A nanobody against a DUF2513 domain-containing protein

The target was a DUF2513 domain-containing protein from Neisseriales. Its site centered on a helical surface that mixed basic and hydrophobic side chains, bordered by loops and strands.

Target sequence: MTRNETLIFRTLRLLQTMHIQYLDERKLFLALSRESGGEYSAADVHEHLVYMQQNGLLKPVRTADNHTAYALDWGGYDYLDAS

Starting nanobody sequence: QVQLVETGGGLVQPGGSLRLSCTASGFTFRDYIMNWVRQAPGKGLEWLSGIGPIRGKLYYADSVKGRFTISRDNAKNTLYLQMNSLQPDDTAVYFCAKEDVDPDGIYYDSDDEVYWGQGTQVTVSS

Computed backbone of the complex, before any changes:
């Protein structure tokens, strides 16, 4: 995976500023797409969400409709503070 | 409960036009960013266009800019996509989607489990 720090930052900031605890991957894809003018493919967003989960930036939350939602984890807050 | 129903798809010749509609219910339509996405056979989701609330800012992917026009009628709770100059690789199921995130940080209903409607098929073929 080619790491995109801007995509990582935008995803973490989005979750921090929404005042909600988690957001579904598809809803994240919509918001990120609109903000960037469609810069990121669905595959790029997915790969980065998996990366962020694996590295402690996000934690997964299971939703009833079989889609994964994500919340900020300790690493995500630390990433935003260091930016 | 949130419901989104897409209509207006069909079979059209290359170079033709279609207008898609999405009727929304179960939320305050005018307060939310609305989007169009599509999924071609065997491909991932592609975001096409978005429109902000009320007199909302317009957003387009480069692939559809100049050919597609998004609009909304808040009095009718309806989202539109005017598609011109259609080509075979525009063939897909088209979905309207409610966006739970406002670019200005305004709160939204996080418990909404409906992300988009069932879609409407567009087929562009000779």
């Amino acid at each position: 995976m080619t790491r995109n720090e801007t995509l990582i930052f935008r995803t973490l900031r989005l979750l921090q500023t929404m005042h909600i605890q988690y957001l579904d991957e598809r809803k994240l894809f919509l918001a990120l797409s609109r903000e960037s003018g469609g810069e990121y493919s669905a595959a790029d967003v997915h790969e980065h969400l998996v990366y962020m989960q694996q590295n402690g930036l996000l934690k997964p939350v299971r939703t009833a409709d079989n889609h994964t939602a994500y919340a900020l984890d300790w690493g995500g807050y630390d990433y935003l503070d260091a930016s | 409960q949130v419901q989104l129903v897409e209509t207006g798809g069909g079979l059209v010749q290359p170079g033709g036009s279609l207008r898609l509609s999405c009727t929304a219910s179960g939320f305050t339509f005018r307060d939310y960013i609305m989007n169009w996405v599509r999924q071609a056979p065997g491909k991932g989701l592609e975001w096409l266009s978005g429109i902000g609330p009320i007199r909302g800012k317009l957003y387009y992917a480069d692939s559809v800019k100049g050919r597609f026009t998004i609009s909304r009628d808040n009095a009718k709770n309806t989202l539109y996509l005017q598609m011109n100059s259609l080509q075979p690789d525009d063939t897909a199921v088209y979905f309207c989607a409610k966006e739970d995130v406002d670019p200005d940080g305004i709160y939204y209903d996080s418990d909404d489990e409906v992300y988009w409607g069932q879609g409407t098929q567009v087929t562009v073929s000779s």

Residues were numbered sequentially along each chain, not by an antibody scheme. Nothing was measured experimentally: all structures and binding effects were computed predictions. Each mutant was made from the best design so far and compared with it.

The first mutant, P103->W in CDR3, left computed binding about the same. The proline only grazed target R34, and the tryptophan found no lasting contact despite its size. The starting design was retained.

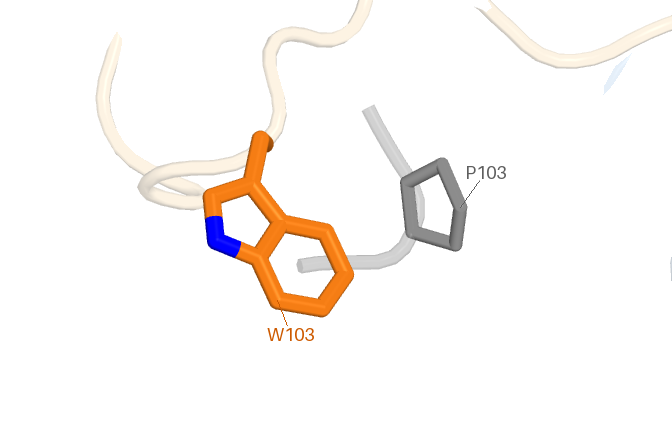
P103->W, with the old binder laid onto the new pose, the old side chain gray and the new one orange; target residues, blue in close-ups, were too distant to draw. Throughout, dashed lines are the polar contacts of just the one model drawn; the text counts only contacts that most of the models share.

V101->T, also in CDR3, scored level with the start and was set aside. Valine lay against target M18, whereas the similarly sized but polar threonine only brushed target R34. Binder L45 meanwhile gained contact with target F29.

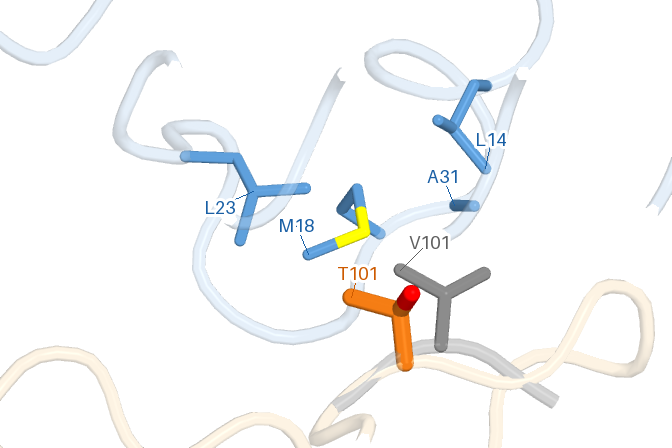
V101->T with target L14, M18, L23 and A31.

The CDR3 pair D100->N/P103->Y was computed to be neutral and was not kept. Uncharged asparagine gave up the salt bridge to target K27 but still rested against it. The tyrosine found no steady partner, and binder V101 lost target M18. The contacts did not explain why these losses were tolerated.

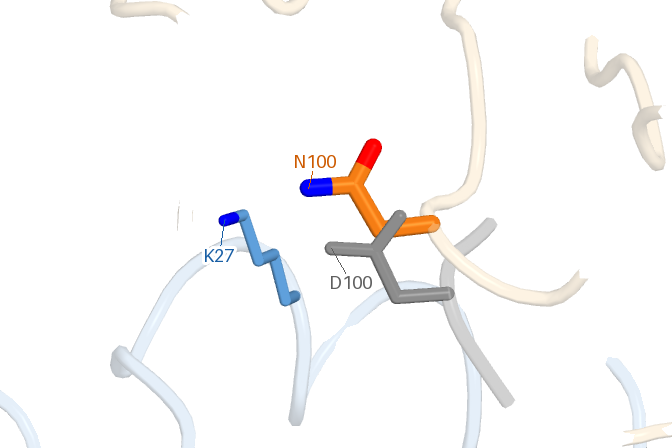
D100->N with target K27.

With E99->Q/S110->K in CDR3, computed binding went down. Glutamine replaced the salt bridge to target R34 with a hydrogen bond and added another to the backbone of target K27. Lysine lost the serine's contact with target I20. Both substitutions made the loop less negative beside a basic helix, a plausible cost, although neither was tested alone.

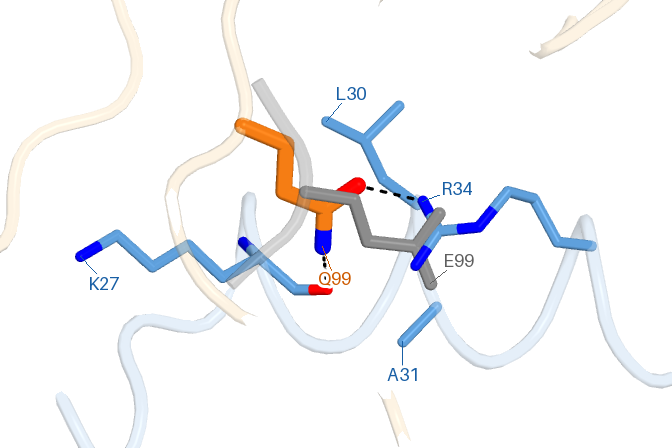
E99->Q with target K27, L30, A31 and R34.

R30->S/S110->P gave a better predicted binder and became the best design so far. Position 30 in CDR1 had no stable contact before or after, while position 110 shifted from target I20 to Y22. Proline can stack against an aromatic ring and stiffen a loop, and removing arginine may suit a basic site, so either substitution could have helped.

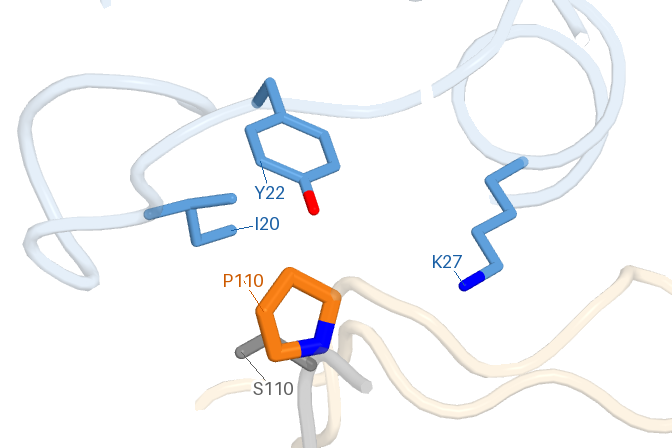
S110->P with target I20, Y22 and K27.

Y59->E in CDR2 scored below this new design. Tyrosine had lain against target R34, which glutamate hardly reached, and binder E99 also lost its packing there. An opposite charge apparently could not replace the broad surface that a ring offers to arginine.

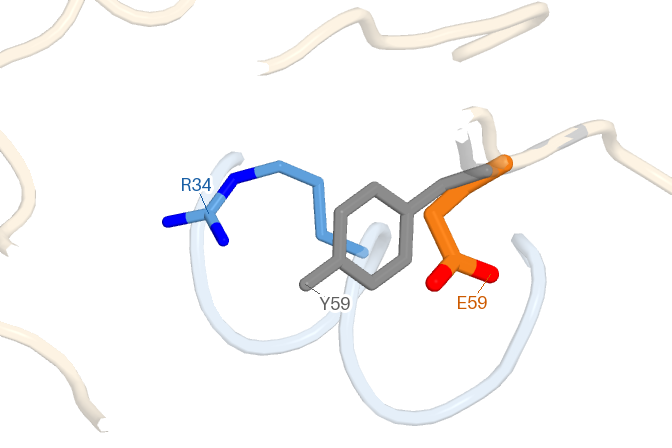
Y59->E with target R34.

D102->A/Y108->W in CDR3 was computed to be unfavorable. Alanine lost a faint contact with target M18, while tryptophan kept the tyrosine's contact with target L23 and added I20 and K27. Binder E113 gained a salt bridge to target R26, but binder A97, E99 and W116 lost packing against target L30, R34 and R26, respectively. The larger ring may have gained its local contacts at the expense of the overall fit.

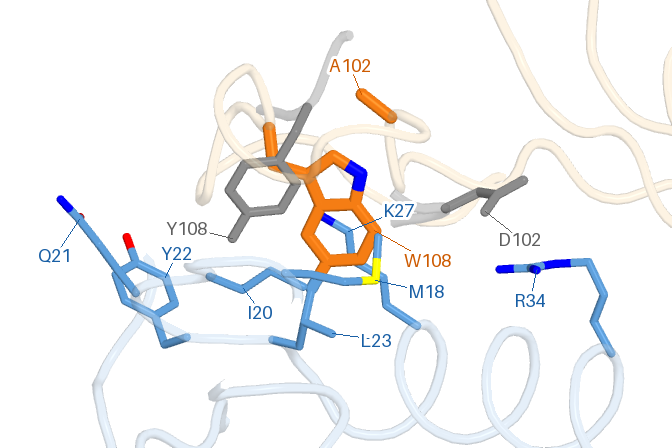
D102->A/Y108->W with target residues including M18, I20, L23 and K27.

Another CDR3 pair, E99->Y/E113->Y, was expected to be a weaker binder. Y99 lay along target K27, L30 and A31 but could not form the salt bridge to R34. Y113 removed a negative charge near target D65, touched target D24 and H67, and hydrogen-bonded to target R26. Binder I33 also lost target R34, so a looser hold on that arginine may have outweighed the gains.

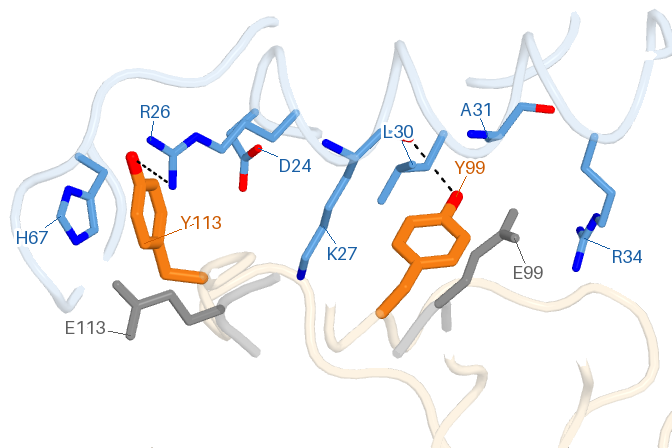
E99->Y/E113->Y with target D24, R26, K27, L30, A31, R34 and H67.

Y59->Q/P110->D made a poorer predicted binder. Glutamine still touched target R34 and hydrogen-bonded to its backbone, but aspartate lost the proline's contact with target Y22. Removing either ring could have been responsible.

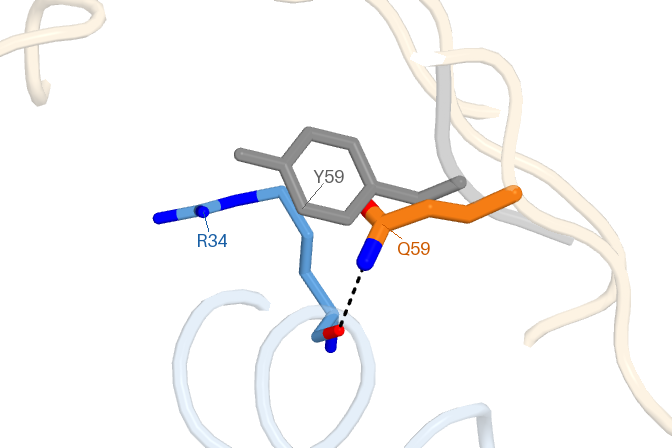
Y59->Q with target R34.

For Y59->A/D102->E, computed binding also fell. Alanine scarcely reached target R34, and the longer acid at 102 still only grazed target M18. Binder E99 exchanged its packing against target R34 for a hydrogen bond to the backbone of A31. Every replacement of Y59 had accompanied a decline, suggesting that its ring mattered.

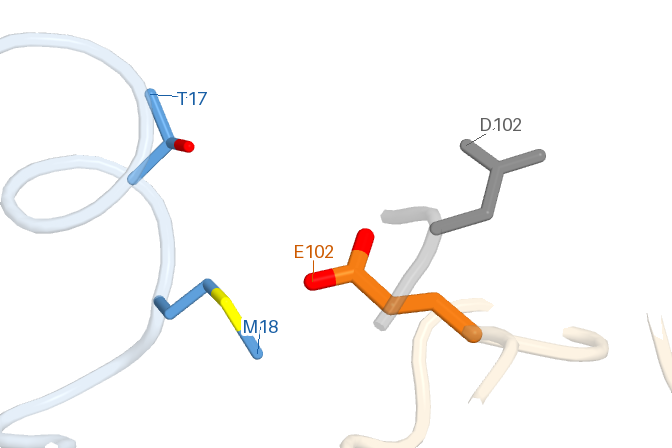
D102->E with target T17 and M18, the old binder laid onto the new pose.

N35->S/P103->D scored above the best design so far, and both substitutions were carried forward. Serine in CDR1 gave up the asparagine's contact with target L30, and position 103 had no steady partner in either form. Elsewhere, binder D62 gained a backbone hydrogen bond with target G37, and binder D111 and V114 met target A64 and L30, while binder A97 and E99 lost some packing. The nanobody may have settled differently, but the edited residues' own contacts did not explain the gain.

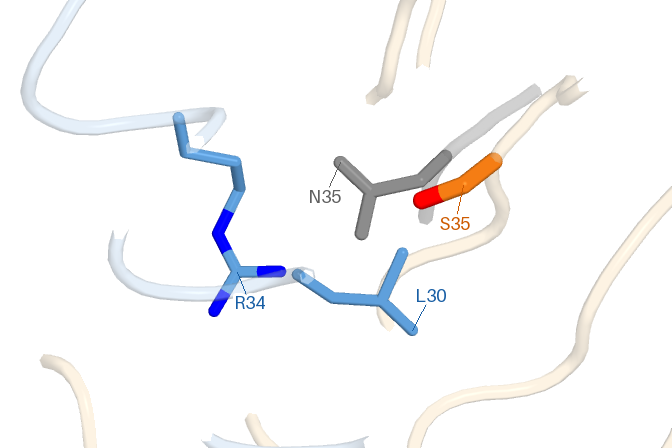
N35->S with target L30 and R34.

I33->M in CDR1 was computed to be favorable and was kept. Both side chains rested against target R34, so the partner did not change. The longer, unbranched methionine may have fitted more closely along the arginine's nonpolar stem.

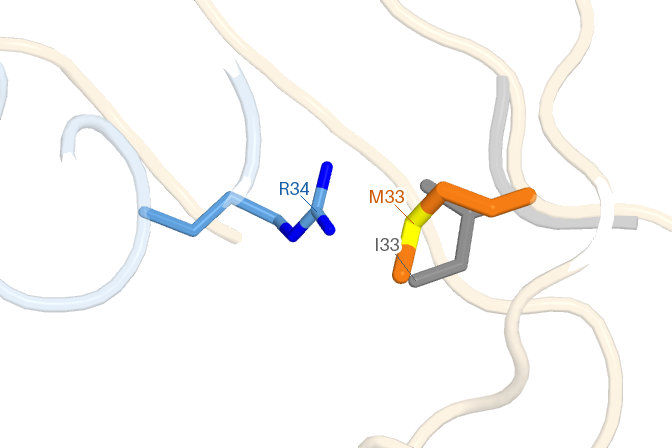
I33->M with target R34.

E113->Y on its own left predicted binding essentially unchanged and was not adopted. Tyrosine removed the like charge near target D65, kept contact with target H67 and hydrogen-bonded to target R26, as did the backbone of binder V114. These attractive contacts brought no net gain. The result pointed to E99->Y as the likelier cost in the earlier pair, although the background had since changed.

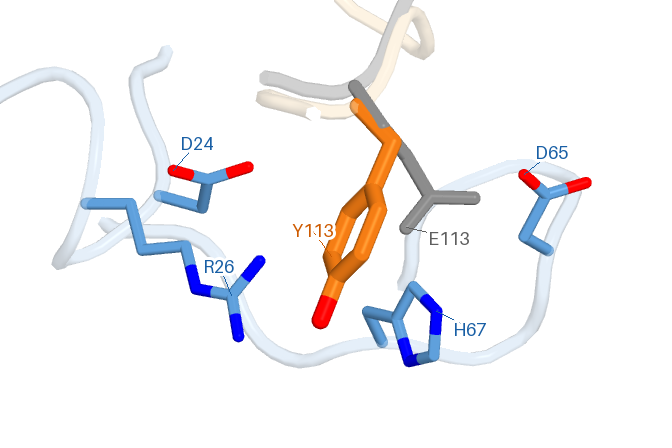
E113->Y with target D24, R26, D65 and H67.

D111->L in CDR3 was a poorer predicted binder. Aspartate had hydrogen-bonded to target Y22 and the backbone of A64 while nestling against T63 and A64. Leucine merely touched target Y22, and binder P110 lost that contact. This edge of the site seemed to need a hydrogen-bond acceptor more than hydrophobic bulk.

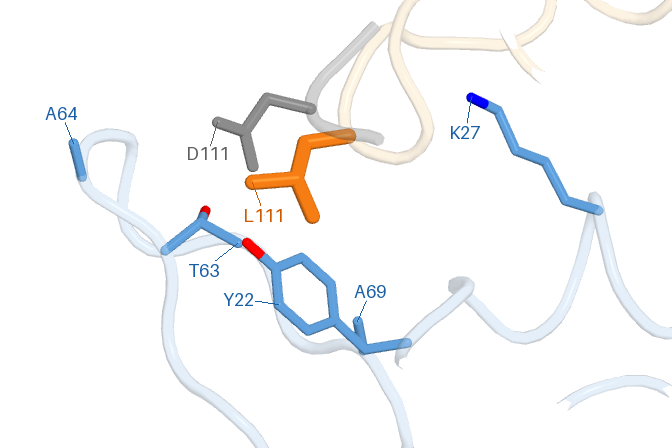
D111->L with target Y22, K27, T63, A64 and A69.

With E99->R/D100->S, computed binding dropped sharply. The two acids had formed salt bridges with target R34 and K27. The mutant could not be placed reliably on the target, so its contacts were unknown. Removing both acids and adding a positive charge beside the basic helix was the likely cause.

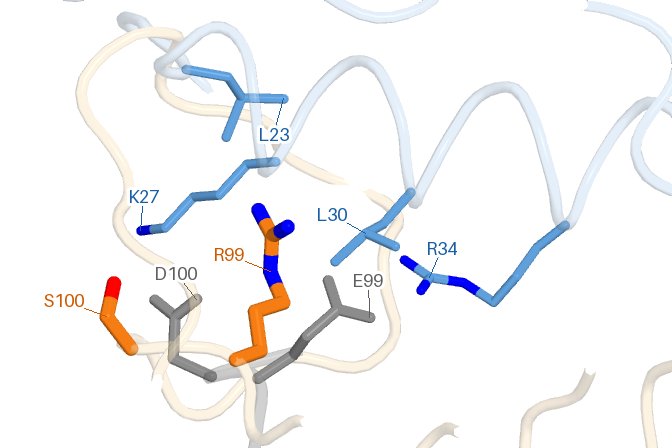
E99->R/D100->S laid onto the earlier design's pose, with target L23, K27, L30 and R34.

D100->N alone scored below the best design so far. The salt bridge to target K27 disappeared, and this time asparagine held no stable contact. Binder D109 lost its backbone hydrogen bond to that lysine, and binder D111 let go of target A64, although binder Y107 gained a hydrogen bond. The same substitution had been tolerated alongside P103->Y in the starting design, so the acid's value probably depended on the surrounding loop.

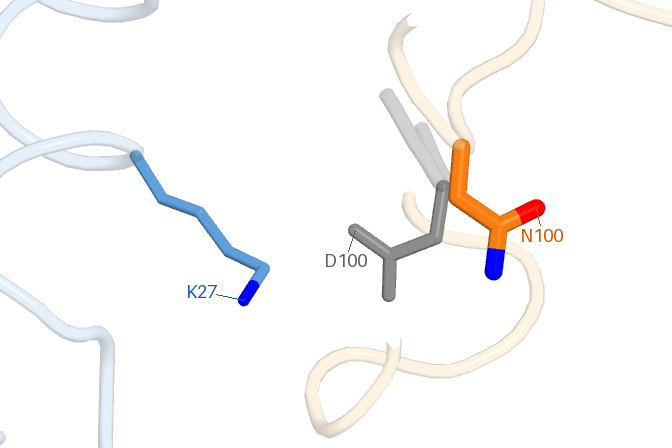
D100->N with target K27.

The best design overall carried R30->S/I33->M/N35->S/P103->D/S110->P. It was expected to be a far stronger binder than the start, and its interface was modelled with confidence.

Final sequence: QVQLVETGGGLVQPGGSLRLSCTASGFTFSDYMMSWVRQAPGKGLEWLSGIGPIRGKLYYADSVKGRFTISRDNAKNTLYLQMNSLQPDDTAVYFCAKEDVDDDGIYYDPDDEVYWGQGTQVTVSS

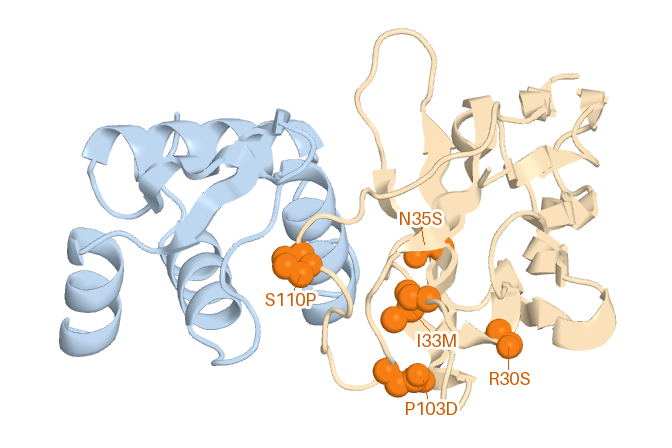
The final complex, with the target pale blue, the binder pale orange and side chains differing from the start as orange spheres.

The predictions favored a binder that met the target's basic helix with both charge and packing. Binder E99 and D100 supplied acids for target R34 and K27, while a methionine at 33 and an aromatic ring at 59 lay against that arginine. In CDR3, proline at 110 met target Y22, aspartate at 111 hydrogen-bonded to target Y22 and A64, Y107 covered target I20 and L23, and the loop's backbone held target K27. Framework W47 covered the target surface around F29 and L30, and W116 met target R26, though neither tryptophan was varied.

The predictions disfavored mutants that removed the acid at binder position 99 or, in the final loop, at 100, especially the one that removed both and added a positive charge. They also went against replacing Y59 or putting leucine at 111, and extra aromatic bulk at 103, 108 or 113 brought no computed benefit.